Side-chain preferences of a nanobody against a winged helix-turn-helix protein

The target was a winged helix-turn-helix protein from Amycolatopsis, possibly a single domain of a longer chain. Its site was a mostly helical surface of mixed hydrophobic and acidic character.

Target sequence: MQITITPPLAPEDRLFLEDAAEGGALAHRARIVLLAAEGMAVKDIVTTLGVSKPTVILWRKRYAAEGIAGLADRPKPGRPRRVRPVVP

Starting nanobody sequence: QVQLVESGGGLVQAGDSLRLSCAASGRTDDIFWMGWFRQAPGKERERVASIFMGSGGTDYADSVKGRFTISRDNAKRTLYLQMNTLKPEDTAVYYCAALDHDFRLYWGQGTQVTVSS

The predicted pose of the binder on its target:
């Protein structure tokens, strides 16, 4: 029963997320958080939004830990480091 | 580009207070949100407190409600965290963060807070 979900949304976080959910780069992340805050189970969020289960779990966890800042992109793992200069 | 520099950390006893400062410089007029985060050894980084720059609306992690207060001085472009009734569990590196309207996230380098019992 006790799913670790985000706490009740702070009023201005909700306003921000509702605006972001209307469209744009953050729309799916915002929609995930909004549905989770309403108590929707992960499987239902998956089918409702057409996103993967790992994606739903990721954005819920990030929001719970970091608030709206958690929805920002981070450097991707495995990004190649510069090892050698390109030779013409 | 936005630069954030934290200060005010240190070693204190349980029950003490500290005030952290975060000085923002660069193109700060586009920042709409700022927050304080912390990362204790062996744990993931977590949000402590945040503020929307327009409305002044604030939010706090449950673990610090009633003890910590976020505030700002827009004229000096400085964010504060007043930390009262400190506990050993508050020991962490504290980071200042900011979001611009392109949703770009900026971080400071952090300031260590250590609370001994």
């Amino acid at each position: 029963m006790q799913i670790t979900i985000t706490p009740p949304l702070a009023p201005e976080d909700r306003l921000f997320l509702e605006d972001a959910a209307e469209g744009g780069a953050l729309a799916h992340r915002a929609r995930i958080v909004l549905l989770a805050a309403e108590g929707m189970a992960v499987k239902d969020i998956v089918t409702t939004l057409g996103v993967s289960k790992p994606t739903v779990i990721l954005w819920r966890k990030r929001y719970a830990a970091e608030g709206i800042a958690g929805l920002a992109d981070r450097p991707k793992p495995g990004r190649p480091r510069r090892v050698r200069p390109v030779v013409p | 580009q936005v630069q954030l520099v934290e200060s005010g950390g240190g070693l204190v006893q349980a029950g003490d207070s500290l005030r952290l400062s975060c000085a923002a410089s660069g193109r700060t007029d586009d920042i709409f949100w700022m927050g304080w985060f912390r990362q204790a050894p062996g744990k993931e980084r977590e949000r402590v407190a945040s503020i929307f720059m327009g409305s002044g609306g604030t939010d706090y992690a449950d673990s610090v409600k009633g003890r910590f207060t976020i505030s700002r001085d827009n004229a000096k472009r400085t964010l504060y965290l007043q930390m009262n009734t400190l506990k050993p569990e508050d020991t962490a590196v504290y980071y200042c963060a900011a979001l611009d309207h392109d949703f770009r996230l900026y971080w400071g380098q952090g300031t260590q807070v250590t609370v001994s019992s």

Numbering ran sequentially along each chain, without an antibody scheme. All structures were computer models, and their effects on binding were predicted rather than measured.

The target's Phe16, Leu26, Ile68, Ala69, Leu71 and Ala72 formed a nonpolar patch, flanked by Glu12, Asp13 and Glu66. Each variant was compared with the reference, the best design up to that point, initially the starting nanobody. All changes were in the binder.

The first variant combined F52P and S55M in CDR2 with L105D in CDR3. Phe52 had rested against the target's Glu12, Asp13, Phe16 and Ile68, Ser55 had hydrogen-bonded to Glu12, and Leu105 had covered Ala69 and Ala72. The combination was predicted to be severely damaging and was dropped. No reliable pose emerged, perhaps because a broad ring was lost and a charge faced two alanines.

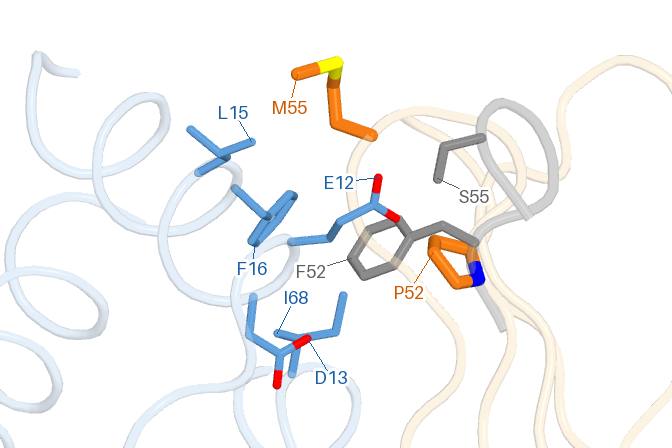
S55M and F52P on the reference pose near Glu12, Asp13 and Phe16, with old side chains gray, new ones orange and target residues blue. Each close-up shows one of several predicted models, with close polar atoms joined by dashes; only those that persist from model to model count as bonds in the text.

Next came F32L, S55K and F103V. In CDR1, Phe32 had touched the target's Phe16 and Ile68, while Phe103 in CDR3 had spanned Phe16, Leu26, Leu71 and Ala72, and Ser55 had bonded to Glu12. A large predicted loss left the reference in place. The complex could not be modelled confidently; two smaller side chains may have left the patch poorly covered.

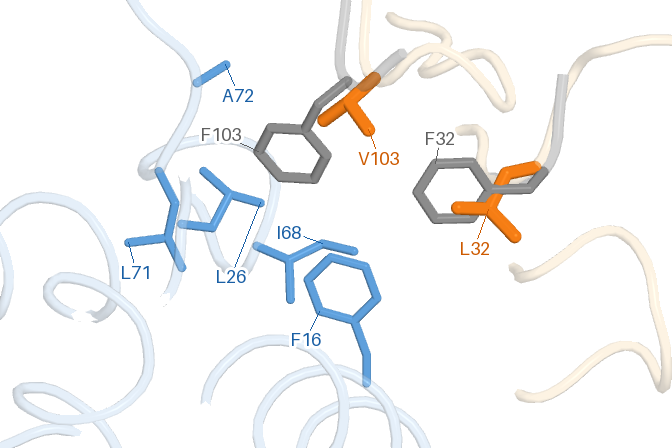
F103V and F32L on the reference pose beside target Phe16, Leu26 and Ile68.

L99I and F103L altered CDR3 alone, where Leu99 had lain on the target's Ile68 and Ala69 and Phe103 had reached across to Leu26. This variant came out far behind in the prediction and was not kept. Its placement was uncertain, suggesting that preserving hydrophobicity was insufficient without the appropriate shape.

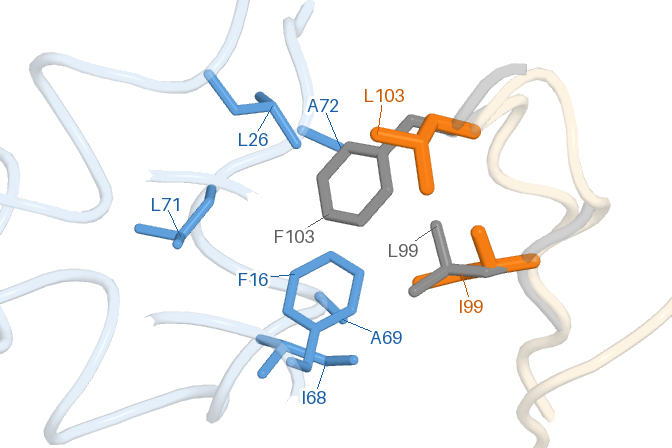
F103L and L99I on the reference pose against target Phe16, Ile68 and Ala69.

G57R, F103Y and L105P were introduced together. Gly57 in CDR2 had only grazed the target's Glu12, whereas Phe103 and Leu105 had both met Ala72. The changes were predicted to diminish binding sharply and were discarded. With no dependable pose, the cause was unclear: a hydroxyl may have suited the nonpolar patch poorly, or proline may have distorted the loop.

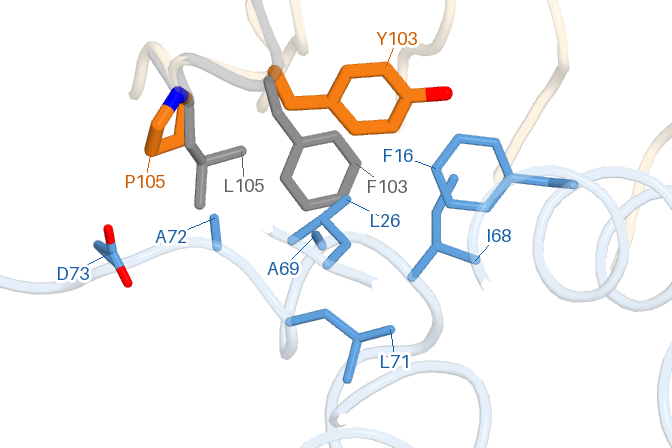
F103Y and L105P on the reference pose near target Leu26, Ala69 and Ala72.

Another variant carried S55T, D59S and F103I. Ser55 had bonded to the target's Glu12, Asp59 in CDR2 had touched Ala10 near the like-charged Asp13, and Phe103 had occupied the patch. The predicted loss was large, so the reference stood. No convincing complex formed, and any relief of repulsion was possibly outweighed by losing the ring.

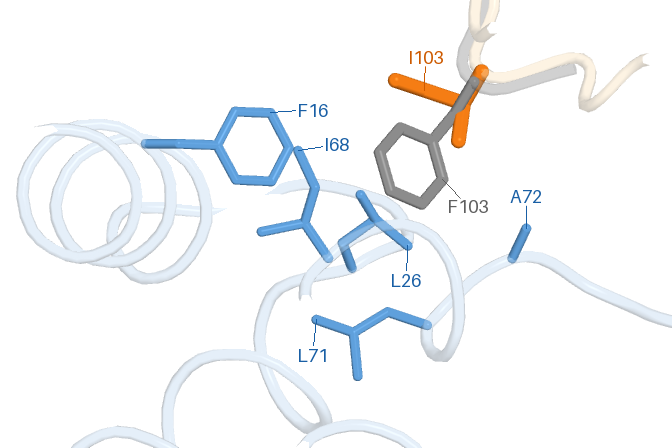
F103I on the reference pose among target Phe16, Leu26 and Leu71.

S55A, G57R and D59M were confined to CDR2, replacing the two residues beside the target's Glu12 and the one on Ala10. The set was predicted to be highly damaging and was abandoned. It gave no trustworthy pose despite adding positive charge near an acidic surface. Alanine could not preserve the hydrogen bond, and arginine may have been too bulky at position 57.

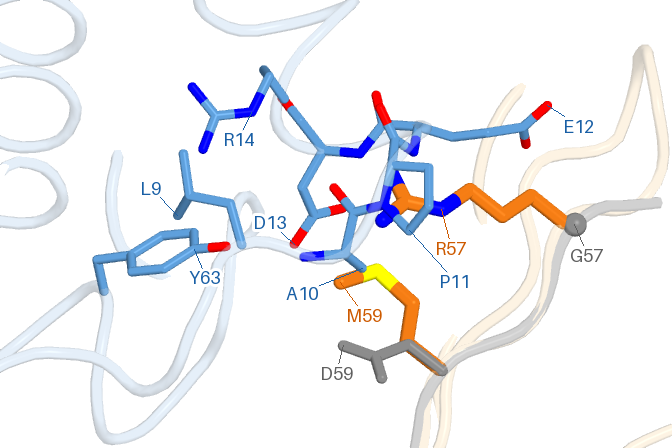
D59M and G57R on the reference pose near target Ala10, Glu12 and Asp13.

F52H, G57F and L105Y followed. Phe52 had bridged the target's acidic pair and nonpolar patch, Gly57 had skimmed Glu12, and Leu105 had sat over Ala69 and Ala72. In the prediction the variant fell far behind and went no further. Its pose was unresolved, and crowding by the large rings at 57 and 105 was one possible cause.

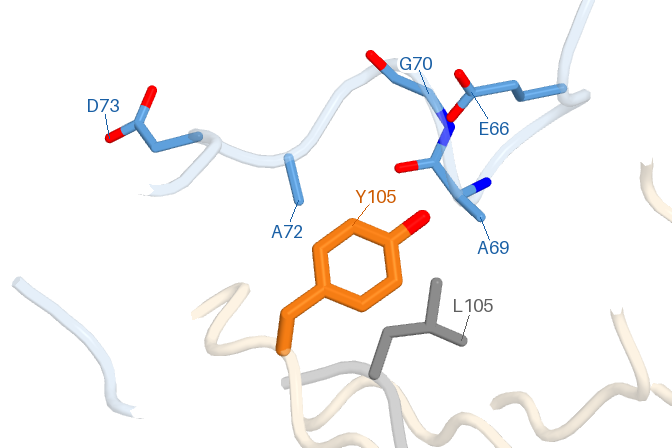
L105Y beside target Glu66, Ala69 and Ala72.

G57A, L99F and F103I enlarged the residue near the target's Glu12, added a ring where leucine had met Ile68 and Ala69, and removed the ring facing Leu26. Predicted binding diminished greatly, and the reference was retained. No pose was credible, which suggested that a ring at 99 could not stand in for one at 103.

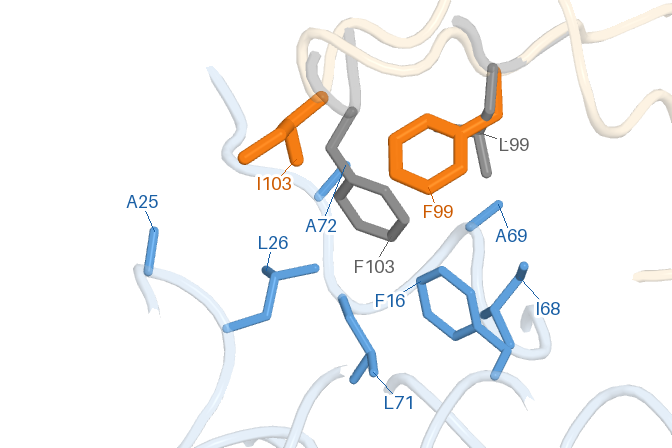
F103I and L99F on the reference pose near target Phe16, Leu26 and Ile68.

The next variant joined F32P, F52Y and G57N. Both phenylalanines had contacted the target's Phe16 and Ile68, and Gly57 had brushed Glu12. It came out behind in the prediction and was not adopted. Tyr52 hydrogen-bonded to Asp13 and Asn57 to Glu12, but neither Pro32 nor Tyr52 reached Ile68. The pose shifted, bringing the binder's Leu99 onto Phe16 and Phe103 onto Ala20, while its Arg47 lost a backbone hydrogen bond to Ala65 and Asp59 left Ala10. These losses probably outweighed the new bonds.

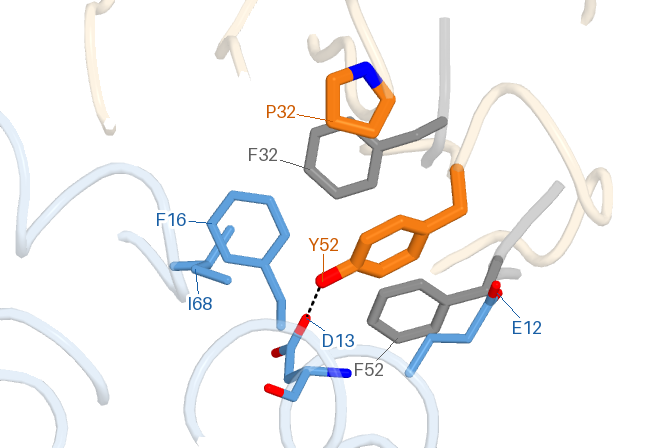
F52Y and F32P near target Glu12, Asp13, Phe16 and Ile68.

F32I, D59E and L99Y replaced two residues that had touched the target's Ile68, along with the aspartate on Ala10. They brought a large predicted loss and were set aside. No firm pose was found. Packing around Ile68 may have been disrupted, while glutamate kept a negative charge near Asp13.

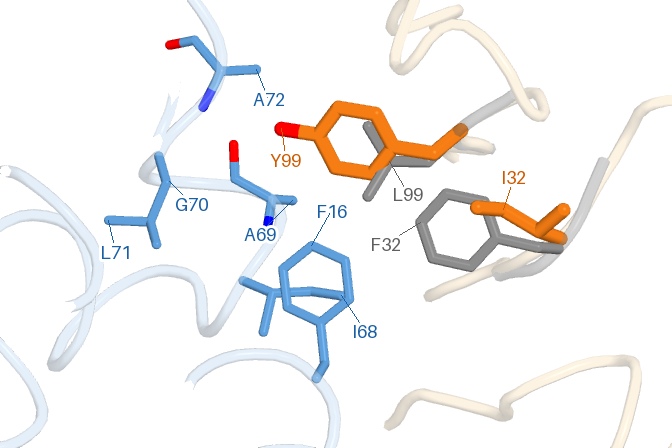
L99Y and F32I on the reference pose around target Phe16, Ile68 and Ala69.

F52V and F103I exchanged two rings, both previously against the target's Phe16, for branched aliphatic groups. The pair was predicted to be strongly damaging and was rejected. The binder could not be placed with confidence, plausibly because neither replacement offered a comparably broad face.

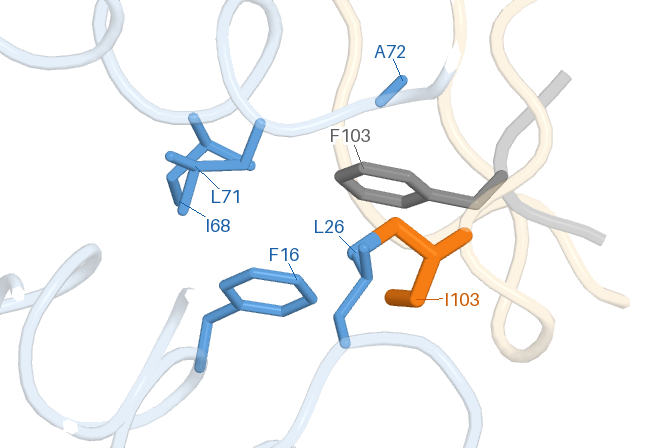
F103I near target Phe16, Leu26 and Leu71.

F52K, L99M and F103Q changed three residues that had collectively covered the target's Phe16, Ile68 and much of the surrounding patch. This variant finished far behind in the prediction, leaving the reference unchanged. No reliable complex resulted; polar, flexible side chains were probably poor partners for that surface.

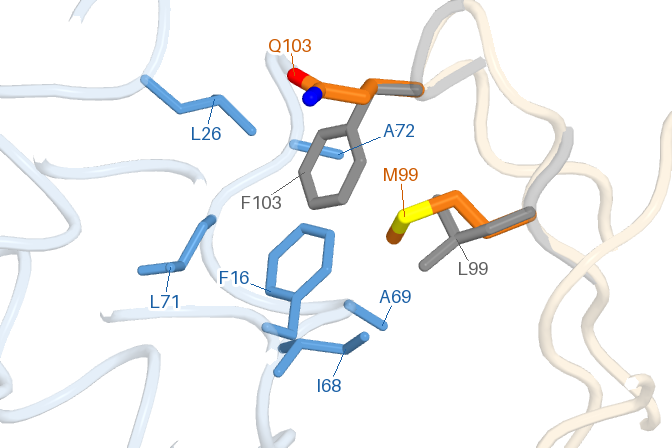
F103Q and L99M on the reference pose near target Phe16, Ile68 and Leu71.

S55H and F103L replaced the hydroxyl bonded to the target's Glu12 and the ring spanning Phe16 to Ala72. Binding was predicted to diminish markedly, and neither change was kept. The pose was again indeterminate. Every variant lacking Phe103 had behaved this way, implicating that residue, although it was never changed alone.

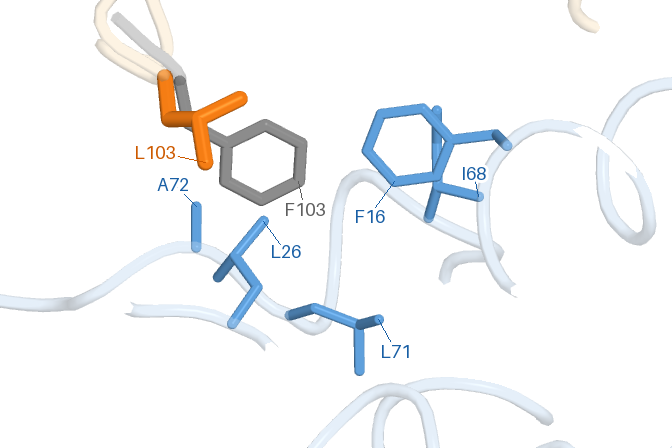
F103L on the reference pose beside target Phe16, Leu26 and Ala72.

F52Y, S55R and G57S revisited CDR2, where Phe52 had touched the target's Glu12, Asp13, Phe16 and Ile68, Ser55 had bonded to Glu12, and Gly57 had scarcely reached it. The combination was predicted to be advantageous and became the reference. Tyr52 gave up Phe16 but stayed on Glu12 and Ile68 and hydrogen-bonded to Asp13. Ser57 took over the bond to Glu12, while Arg55 only brushed Glu12 and Leu15. Elsewhere, the binder's Phe103 gained Ile68, and Asp59 no longer lay close to Asp13. Bonding to both acids while preserving the packing probably helped. Since Tyr52 had also appeared in an unfavorable variant, it could not be credited alone.

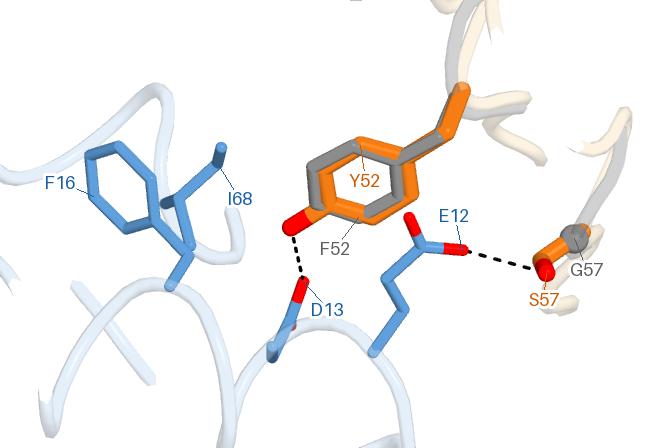
F52Y and G57S facing target Glu12, Asp13 and Ile68.

W33Y and H101S were made on this background. Trp33 in CDR1 had covered the target's Ile68 and Ala69, whereas His101 in CDR3 had made no steady contact. The result was a predicted gain, and both changes were carried forward. Tyr33 touched only Ile68, and Ser101 also lacked a persistent partner, so the contacts did not explain the improvement.

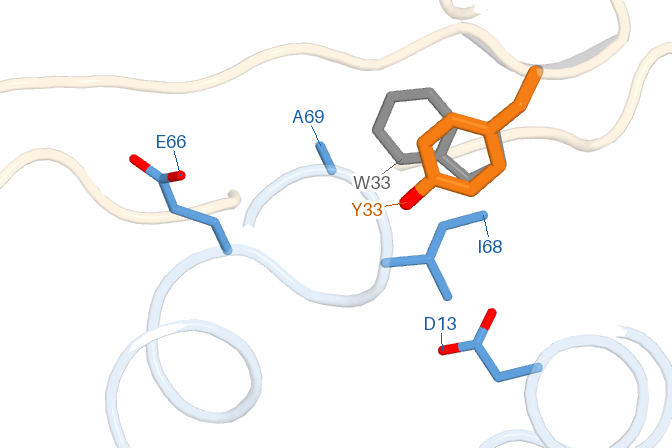
W33Y near target Ile68 and Ala69.

Y52D and R55I then replaced the tyrosine that had bonded to the target's Asp13 and lain on Glu12 and Ile68, and the arginine at the interface's edge. The pair came out far behind in the prediction and was dropped. No confident model was obtained. Aspartate probably sacrificed packing while being repelled by the two acids.

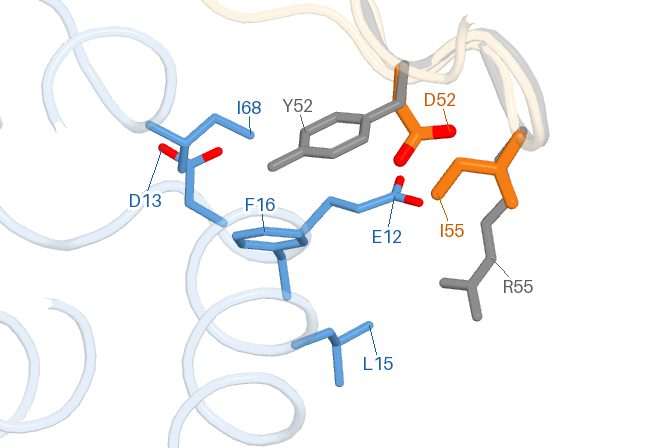
Y52D and R55I on the reference pose near target Glu12, Asp13 and Leu15.

M53L in CDR2 and R104N in CDR3 changed residues without lasting target contacts. They were predicted to be tolerated, with essentially no change, and the reference was kept. Neither replacement engaged the target steadily, which likely explained the indifference.

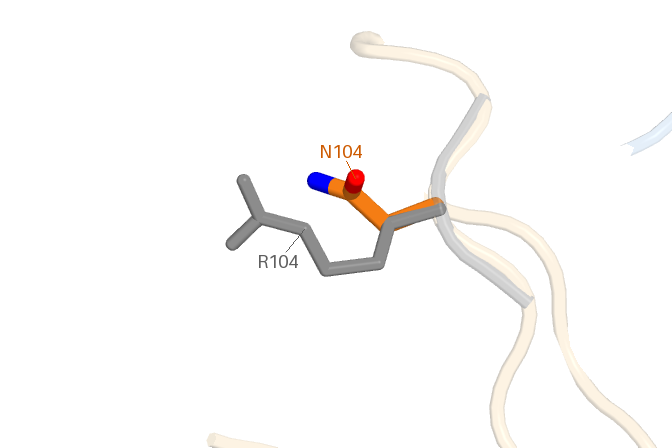
R104N, with no target residue close enough to be drawn.

The best design therefore carried W33Y, F52Y, S55R, G57S and H101S. It came out far ahead of the starting nanobody in the prediction, with a confidently modelled interface.

Final sequence: QVQLVESGGGLVQAGDSLRLSCAASGRTDDIFYMGWFRQAPGKERERVASIYMGRGSTDYADSVKGRFTISRDNAKRTLYLQMNTLKPEDTAVYYCAALDSDFRLYWGQGTQVTVSS

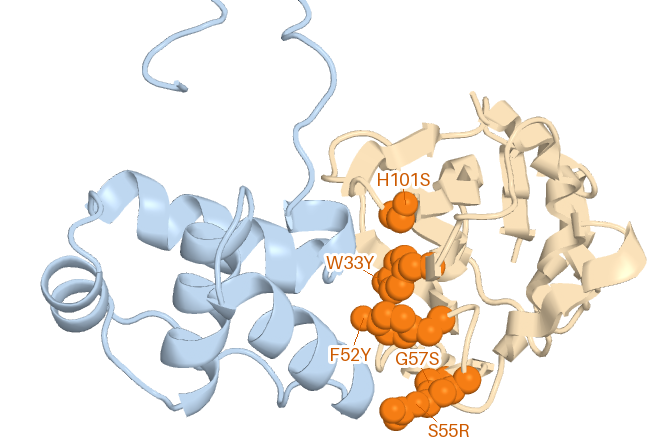
The final complex, with the target pale blue, the binder pale orange and changed side chains as orange spheres.

Overall, the predictions favored a closely fitted nonpolar center. The binder's Phe103 covered the target's Phe16, Leu26, Ile68, Leu71 and Ala72, supported by Phe32, Tyr33 and Leu99 around Ile68 and by Leu105 on Ala69 and Ala72. At the acidic edge they favored hydrogen-bond donors: an aromatic one, Tyr52, for Asp13, and a small one, Ser57, for Glu12. The binder's framework also took part, with salt bridges from Glu44 to Lys61 and Arg45 to Glu66, Phe37 on Glu66 and Ala69, and the Arg47 backbone bonded to Ala65.

The predictions disfavored variants that replaced Phe103, even with tyrosine, lacked a phenylalanine or tyrosine at 52, placed bulky groups at 57, or altered Phe32, Asp59, Leu99 or Leu105. Because changes always came in combination, these preferences remained inferences about individual positions.